The target is a polyketide cyclase/dehydrase from Bacteroidia.

Target sequence: MTTYESDIKTISSNEEVVFGILSDLNNLKKIQEQNPPTDKVKDLEFDTDSCKFVVEGFGKIGFKIIEREPNKTIKFESENAPVNVNVWIQLKQIEENKTAMKLTVKADLPAMIKMMVDKKLKEGVNMVADLLAKGLNK

Starting nanobody binder, numbered sequentially along the chain: QVQLVESGGGLVQAGGSLRLSCVVSGSTFSRSIMGWYRQAPGKQRELVAAILDDGSTNYVDSVKGRFTISKDNAKKTVYLQMNSLKPEDTADYFCNLLPRKNWRIEVWGQGTQVTVSS

Backbone model:
């Protein structure tokens, strides 16, 4: 089991607002539209509980929310991925209008895969967290 | 249904070279991620080198510059060219295959022994 964590990001809103926005993935569509996807990820689709996208060479994969812990945690599980992947968005209010956010990714990666993707996943998790924080701070 | 057969192992003196081959049957070879692992007596199996279906390669530090992984799609074969061999390279060498879309299904070969004498 391999774990990747983002840096902690600060959002200038209370945790109820942050959670409410992140808890409906349709809200992430506007954030995504302001930040074009990479060459490797295409055709992003969102609904309330899920996002789906096409990864070159792997086809359509996605993530679905499987747990909502109000104002604290949103947990995702992968769909159609080559290995099961879980993602957590964790929130902690640190001031009246300031919330800390961290992303965590866990997957049971074979050694060959881990060797090739380890650095990219560490950087990618943090990049996604940055994009979410920027969109939420708008 | 997918089978991997390694060959090319043997006894070689330090500084020598060997080329390992892994022939794949019963799969879509070009859509698979492949690699070589090794296991010395009393040690855990460790990754040596990997090759993606797009041809990109990766190596563990202890073999960089000495070992080269490659593939021949027409022959459905993955190679490990081992140069400047050292006694610490002595191990059973195993070919491994991961289908691109399902990494839970690993296929292993039977192994081929490499012995490097000093």
């Amino acid at each position: 089991m391999t774990t990747y964590e983002s840096d902690i990001k600060t959002i200038s809103s209370n945790e109820e607002v942050v959670f409410g926005i992140l808890s409906d993935l349709n809200n992430l569509k506007k954030i995504q539209e302001q930040n074009p996807p990479t060459d490797k990820v295409k055709d992003l689709e969102f609904d309330t509980d899920s996002c789906k996208f096409v990864v070159e060479g792997f086809g359509k994969i996605g993530f679905k929310i499987i747990e909502r812990e109000p104002n604290k945690t949103i947990k995702f599980e992968s769909e159609n991925a080559p290995v099961n992947v879980n993602v957590w968005i964790q929130l902690k209010q640190i001031e009246e209008n300031k919330t800390a956010m961290k992303l965590t990714v866990k997957a049971d990666l074979p050694a060959m895969i881990k060797m090739m993707v380890d650095k990219k996943l560490k950087e990618g998790v943090n990049m996604v967290a940055d994009l979410l924080a920027k969109g939420l701070n708008k | 249904q997918v089978q991997l057969v390694e060959s090319g192992g043997g006894l070689v003196q330090a500084g020598g070279s060997l080329r390992l081959s892994c022939v794949v049957s019963g799969s879509t070879f070009s859509r698979s991620i492949m690699g070589w692992y090794r296991q010395a007596p009393g040690k855990q199996r460790e990754l040596v080198a990997a090759i993606l279906d797009d041809g990109s390669t990766n190596y563990v530090d202890s073999v960089k510059g000495r070992f080269t992984i490659s593939k021949d799609n027409a022959k459905k074969t993955v190679y490990l060219q081992m140069n400047s061999l050292k006694p610490e390279d002595t191990a059973d060498y195993f070919c491994n295959l991961l289908p691109r879309k399902n990494w839970r299904i690993e296929v292993w070969g039977q192994g081929t022994q490499v012995t490097v004498s000093s």

All structures and binding outcomes here are computed predictions, not measurements.

The first step combines I33R and G35A in CDR1 with L98Y and R100K in CDR3. The variant's affinity is estimated to be far lower than that of the parent sequence. In the parent, binder Ile33 and Leu98 lie against target Met112 and Ile113, Gly35 grazes Met112, and Arg100 hydrogen-bonds to the backbone of target Gly57. The variant has no reliable pose, though a charge beside such hydrophobic residues is a plausible liability.

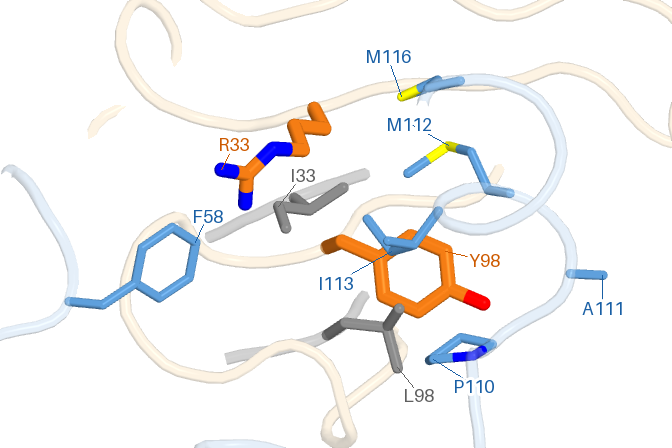
L98Y and I33R near target Met112 and Ile113, with old side chains in gray, new ones in orange and target residues in blue. Only one of the repeated predictions is pictured each time, with dashes for its possible hydrogen bonds; the description keeps to bonds found in a majority of the models.

Next come I33W and, in CDR3, N102L. Against the parent sequence, this variant loses heavily on predicted affinity. Binder Asn102 only brushes target Pro82, so suspicion falls on Trp33, which may be too large for the space beside target Met112 and Ile113. No dependable pose is available to confirm this.

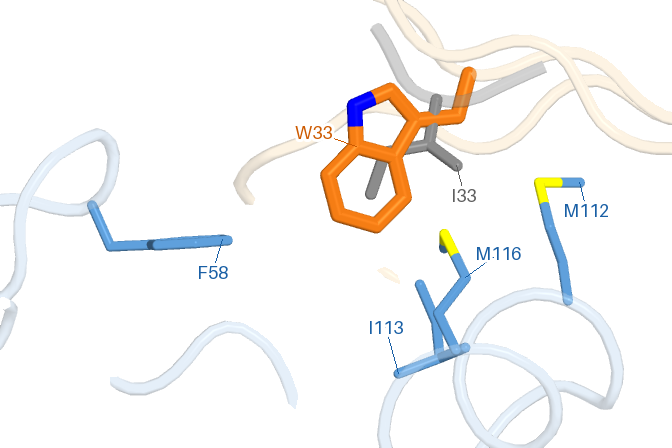
I33W with target Phe58, Met112, Ile113 and Met116.

G35V, together with A50T, L52Y and N58R in CDR2, is predicted to render the binder less potent. In the parent, binder Ala50, Leu52 and Asn58 cover the helical target residues Met112, Met115 and Met116. The variant docks elsewhere: Thr50 hydrogen-bonds to the backbone of target Ile94, while Tyr52 forms a hydrogen bond and Arg58 a salt bridge with target Glu95. These polar contacts apparently do not compensate for leaving the methionines.

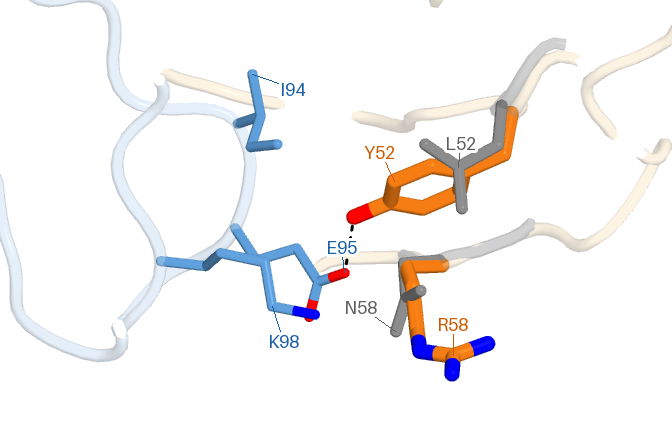
L52Y and N58R near target Ile94 and Glu95, with the old binder laid onto the new pose.

With I33F and the CDR3 substitutions K101Y, W103R and R104N, modelled engagement of the target wanes sharply. The parent's Trp103 sits among target Phe58, Pro82, Val83, Leu109, Pro110 and Ile113, and its Lys101 also meets Phe58. Arginine seems ill suited to that nonpolar cluster, and position 33 again grows, but the variant's pose is too uncertain to separate the effects.

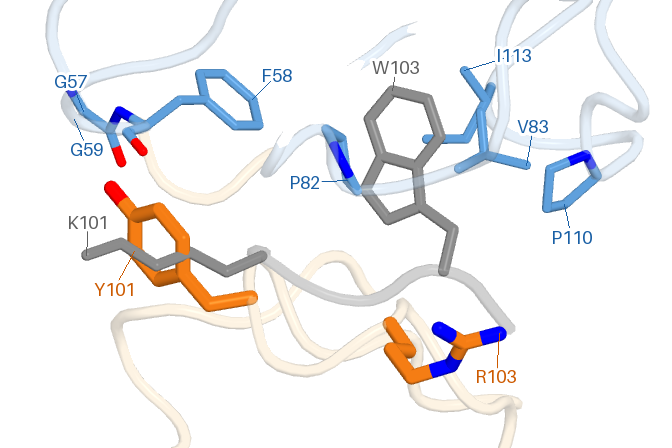
W103R and K101Y near target Phe58, Pro82 and Val83, with the variant laid onto the earlier design's pose.

The following step makes I33V, M34L, T57S and W103F. Estimated affinity is higher than that of the parent sequence. Binder Val33 still contacts target Met112 and Ile113, while Leu34 and Ser57 remain marginal. Phe103 gives up target Leu109 but keeps the rest of the cluster and a backbone-to-backbone hydrogen bond with Pro82.

Elsewhere, binder Lys101 eases off target Phe58, Ala50 reaches target Met116, and Asn58 gains a hydrogen bond to the backbone of target Met115. Smaller hydrophobic side chains may let the binder settle more closely, although no substitution is isolated. This variant becomes the parent sequence.

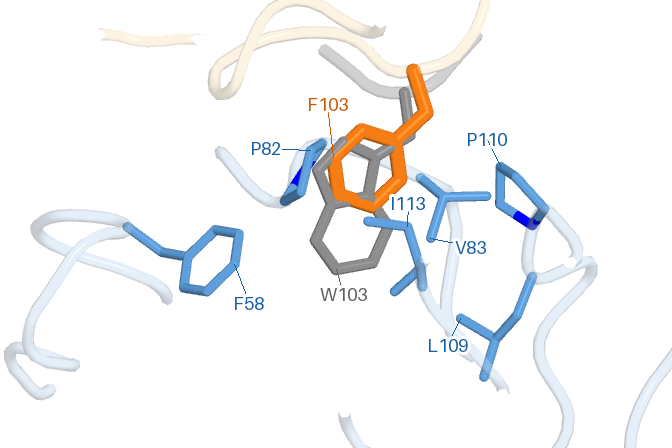
W103F among target Phe58, Pro82, Val83, Leu109, Pro110 and Ile113.

A variant carrying S56T, S57P, R100P and N102Q loses to the new parent on predicted affinity. Binder Pro100 lacks the arginine's contacts with target Gly57 and Phe58, and Gln102 stays peripheral. In CDR2, positions 56 and 57 drift from target Met116, and the contacts just gained by binder Ala50 and Asn58 disappear. The prolines may be reshaping their loops.

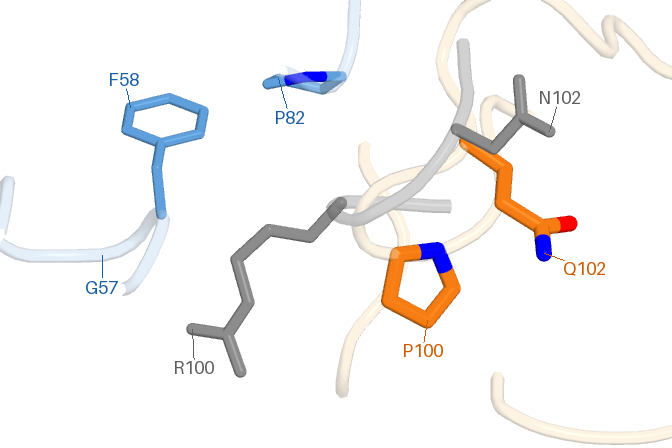
R100P and N102Q with target Gly57, Phe58 and Pro82.

L34Y and F103D are expected to render the binder much less potent. Binder Tyr34 skims target Met112 just as leucine does, but Asp103 keeps none of the phenylalanine's packing or its backbone bond to target Pro82. Binder Leu98 also loses target Met112. The likely cause is a short, charged side chain where the target offers a hydrophobic surface.

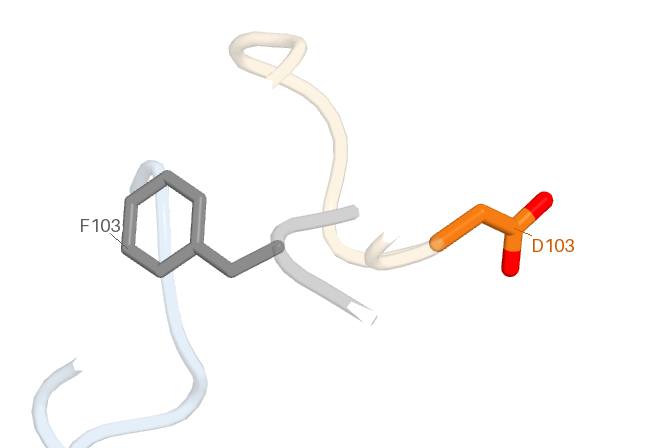
F103D, with the old binder laid onto the new pose and no target residue close enough to be drawn.

Under G35P and S56V, predicted engagement falls steeply. The parent's Gly35 and Ser56 make only glancing contact with target Met112 and Met116, respectively, and the variant cannot be placed with confidence. Proline could distort the binder strand at position 35 or take up room that the methionine needs.

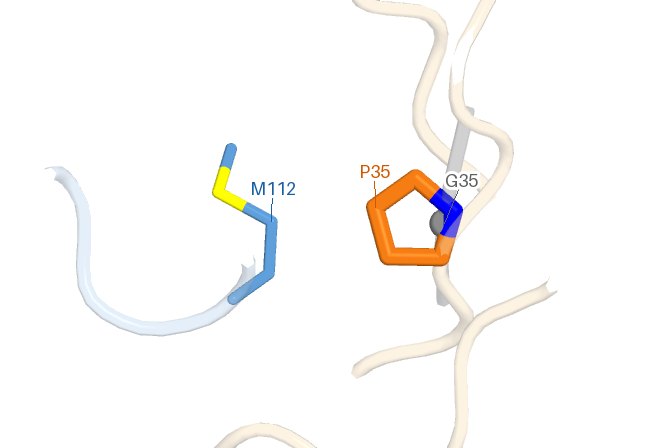
G35P beside target Met112.

For S57I, Y59T, R100K and F103L, affinity is estimated to be below the parent's. Binder Leu103 keeps most of the hydrophobic cluster and the bond to target Pro82, but misses target Phe58. Lys100 touches Phe58 without bonding to target Gly57. Ile57 stays marginal, Thr59 leaves target Met115, and binder Asn58 loses its bond to that residue. New hydrogen bonds from binder Arg104 to target Ala81 and Asn84 seem insufficient to offset this.

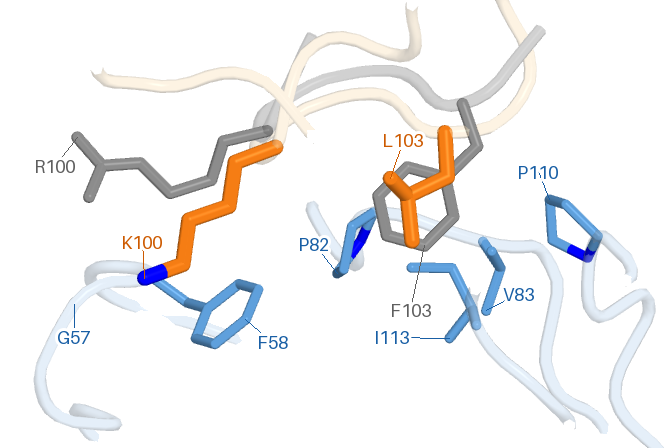
F103L and R100K with target Gly57, Phe58, Pro82, Val83, Pro110 and Ile113.

The step with V33N, G35W, S56I and K101W loses on computed affinity against the parent sequence. The binder shifts to another site, where Trp35 rests on target Lys92 and Trp101 on target Ile8, Ile94 and Ala100. Binder Asn33 and Ile56 find no lasting partner. A polar residue at 33 and a bulky one at 35 probably make the original site around target Met112 less accommodating.

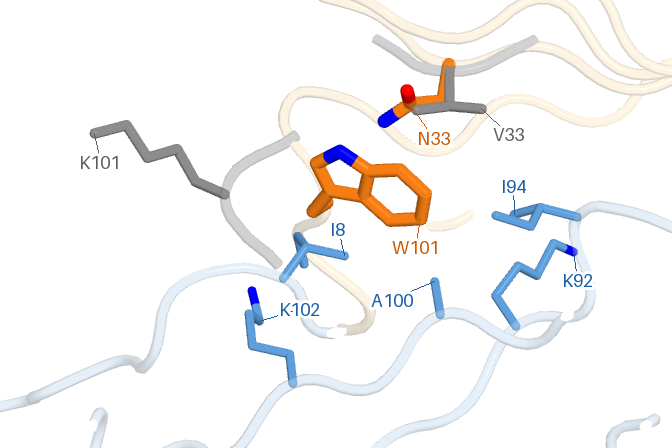
K101W and V33N with target Ile8, Lys92, Ile94, Ala100 and Lys102, the old binder laid onto the new pose.

Y59R, L98D, R100Y and N102V render the binder far less potent in the prediction. Binder Leu98 fits against target Pro110, Met112 and Ile113, whereas Asp98 hardly reaches them. Tyr100 retains a hydrogen bond to target Gly57, but binder Val33 loses target Ile113 and Phe103 loses target Pro82. A carboxylate in the middle of the hydrophobic contact may loosen its neighbors too.

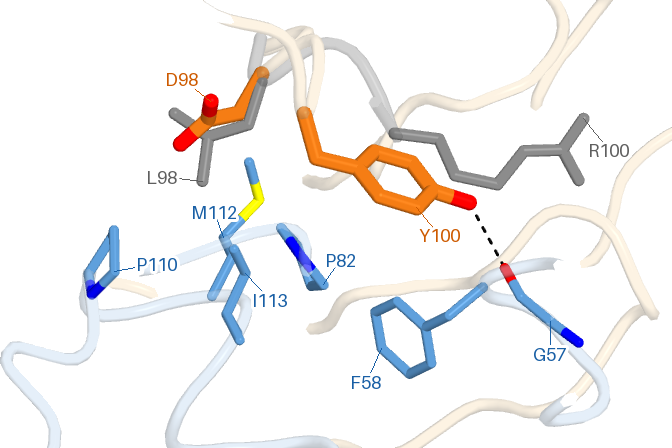
R100Y and L98D with target Gly57, Phe58, Pro82, Pro110, Met112 and Ile113.

With A50F and L52W in CDR2, modelled engagement weakens greatly. Both rings find additional partners, binder Phe50 reaching target Met115 and Trp52 reaching target Ile113. However, binder Val33 is parted from Ile113 and Asn58 from Met115. The added bulk seems to displace existing contacts, so a larger hydrophobic residue is not automatically a better one.

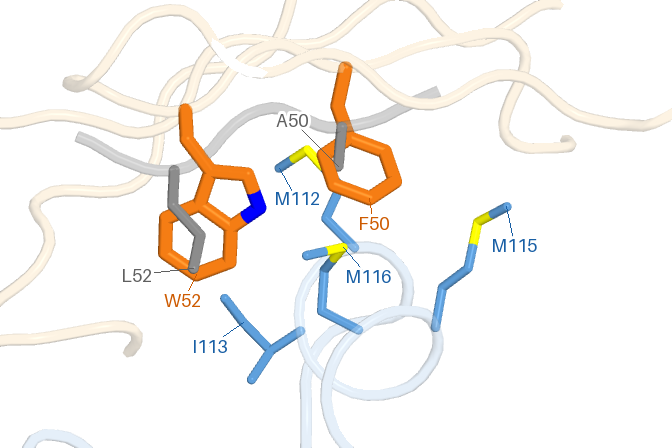
A50F and L52W against target Met112, Ile113, Met115 and Met116.

The Y59R and L98F variant has an estimated affinity close to the parent's, and the parent is retained. Binder Phe98 covers target Pro110, Met112 and Ile113 as leucine does, although binder Asn96 slips off Met112. Arg59, like tyrosine, only brushes target Met115. Its tolerance here suggests that it was not the main problem in the variant containing Asp98.

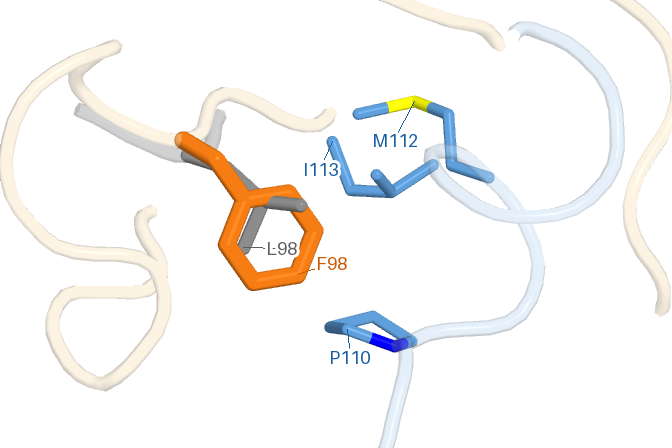
L98F against target Pro110, Met112 and Ile113.

The next step pairs D53P in CDR2 with R100V, and the variant wins on predicted affinity. Binder Val100 gives up the hydrogen bond to target Gly57 but stays on Phe58, which binder Val33 now also reaches. Pro53 remains at the fringe of Gly57, while binder Asp54 gains a salt bridge with target Lys40. Removing a negative charge or stiffening CDR2 could help position Asp54, but the substitutions are not tested separately. Both are carried into the new parent sequence.

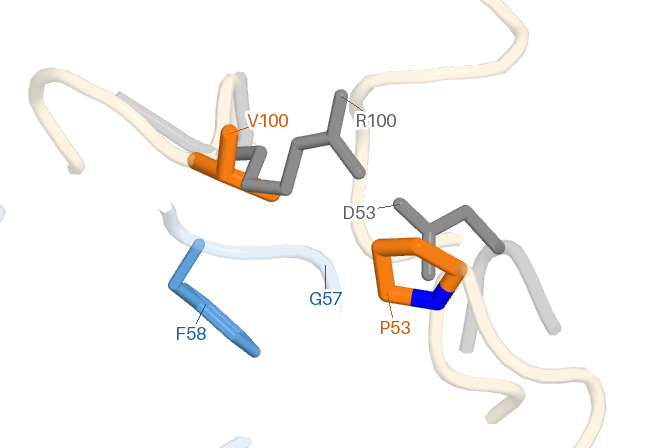
R100V and D53P with target Gly57 and Phe58.

G35M and S57R are predicted to render the binder much less potent. They replace small residues at the edges of target Met112 and Met116 with long ones, and no trustworthy pose results. Every variant that replaces binder Gly35 fares worse, which suggests a need for space there, though each carries other substitutions.

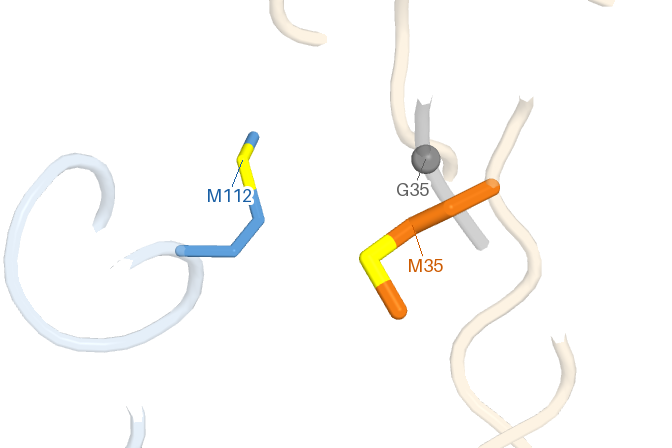
G35M beside target Met112.

With P53R, D54E, K101S and F103E, computed engagement drops markedly. Binder Glu103, like aspartate earlier, makes no stable contact with the hydrophobic cluster, and Ser101 is also out of reach. Arg53 stays peripheral, while Glu54 loses the salt bridge to target Lys40 and remains near the like-charged target Glu56. Binder Tyr37 and Asn96 also come off target Met112, so the losses appear widespread.

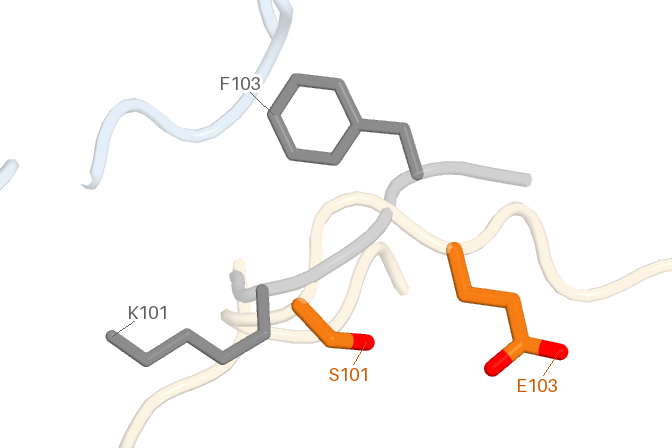
F103E and K101S, with the old binder laid onto the new pose and no target residue close enough to be drawn.

For S57T and V100K, estimated affinity is far below that of the parent sequence. Binder Thr57 grazes target Met116 as serine does, and Lys100 lies on target Phe58 as valine does. The contacts do not explain the drop.

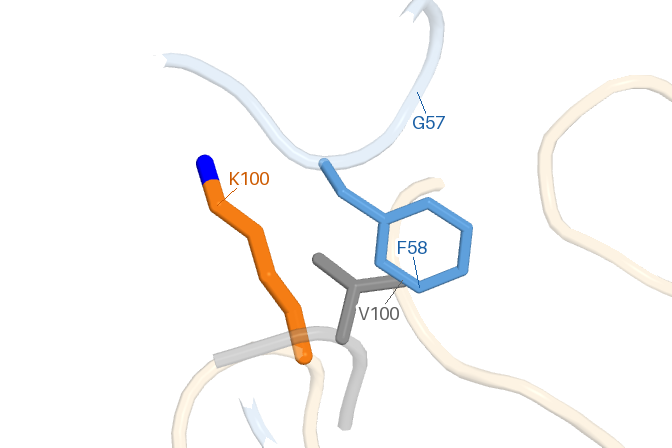
V100K with target Gly57 and Phe58.

The best design overall carries I33V, M34L, D53P, T57S, R100V and W103F. It is predicted to bind better than the starting design, with moderate confidence in the modelled interface.

Its sequence is: QVQLVESGGGLVQAGGSLRLSCVVSGSTFSRSVLGWYRQAPGKQRELVAAILPDGSSNYVDSVKGRFTISKDNAKKTVYLQMNSLKPEDTADYFCNLLPVKNFRIEVWGQGTQVTVSS

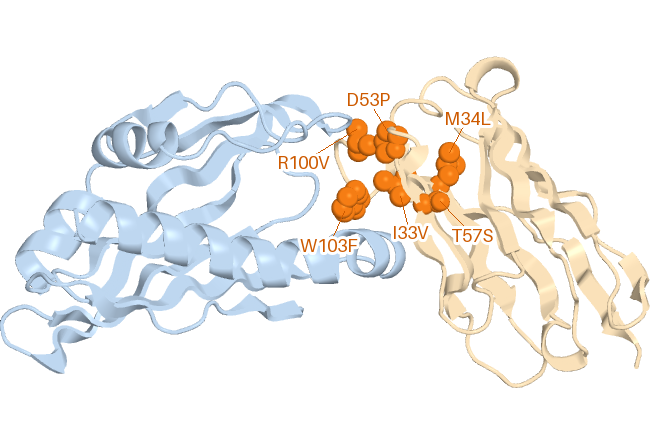
The whole final complex, with the target in pale blue, the binder in pale orange and side chains that differ from the start as orange spheres.

The predictions favor a closely fitted, mostly hydrophobic surface over target Met112, Ile113, Met115 and Met116, extending to Phe58, Pro82, Val83 and Pro110. On the binder, this means an aromatic residue at 103 that keeps the backbone bond to target Pro82, leucine or phenylalanine at 98, and compact aliphatic residues such as valine at 33 and 100. Binder Ala50, Leu52 and Asn96, with framework Tyr37 and Leu47, complete the cover over the methionines. The favored polar contacts join binder Asn58 to the backbone of target Met115 and binder Asp54 to target Lys40.

The predictions disfavor acidic residues at binder positions 98 and 103, large or polar residues at 33, paired aromatics at 50 and 52, and any replacement of Gly35. Lysine at 100 also appears only in poorer variants. Because substitutions always come in groups, these preferences are inferences from combinations.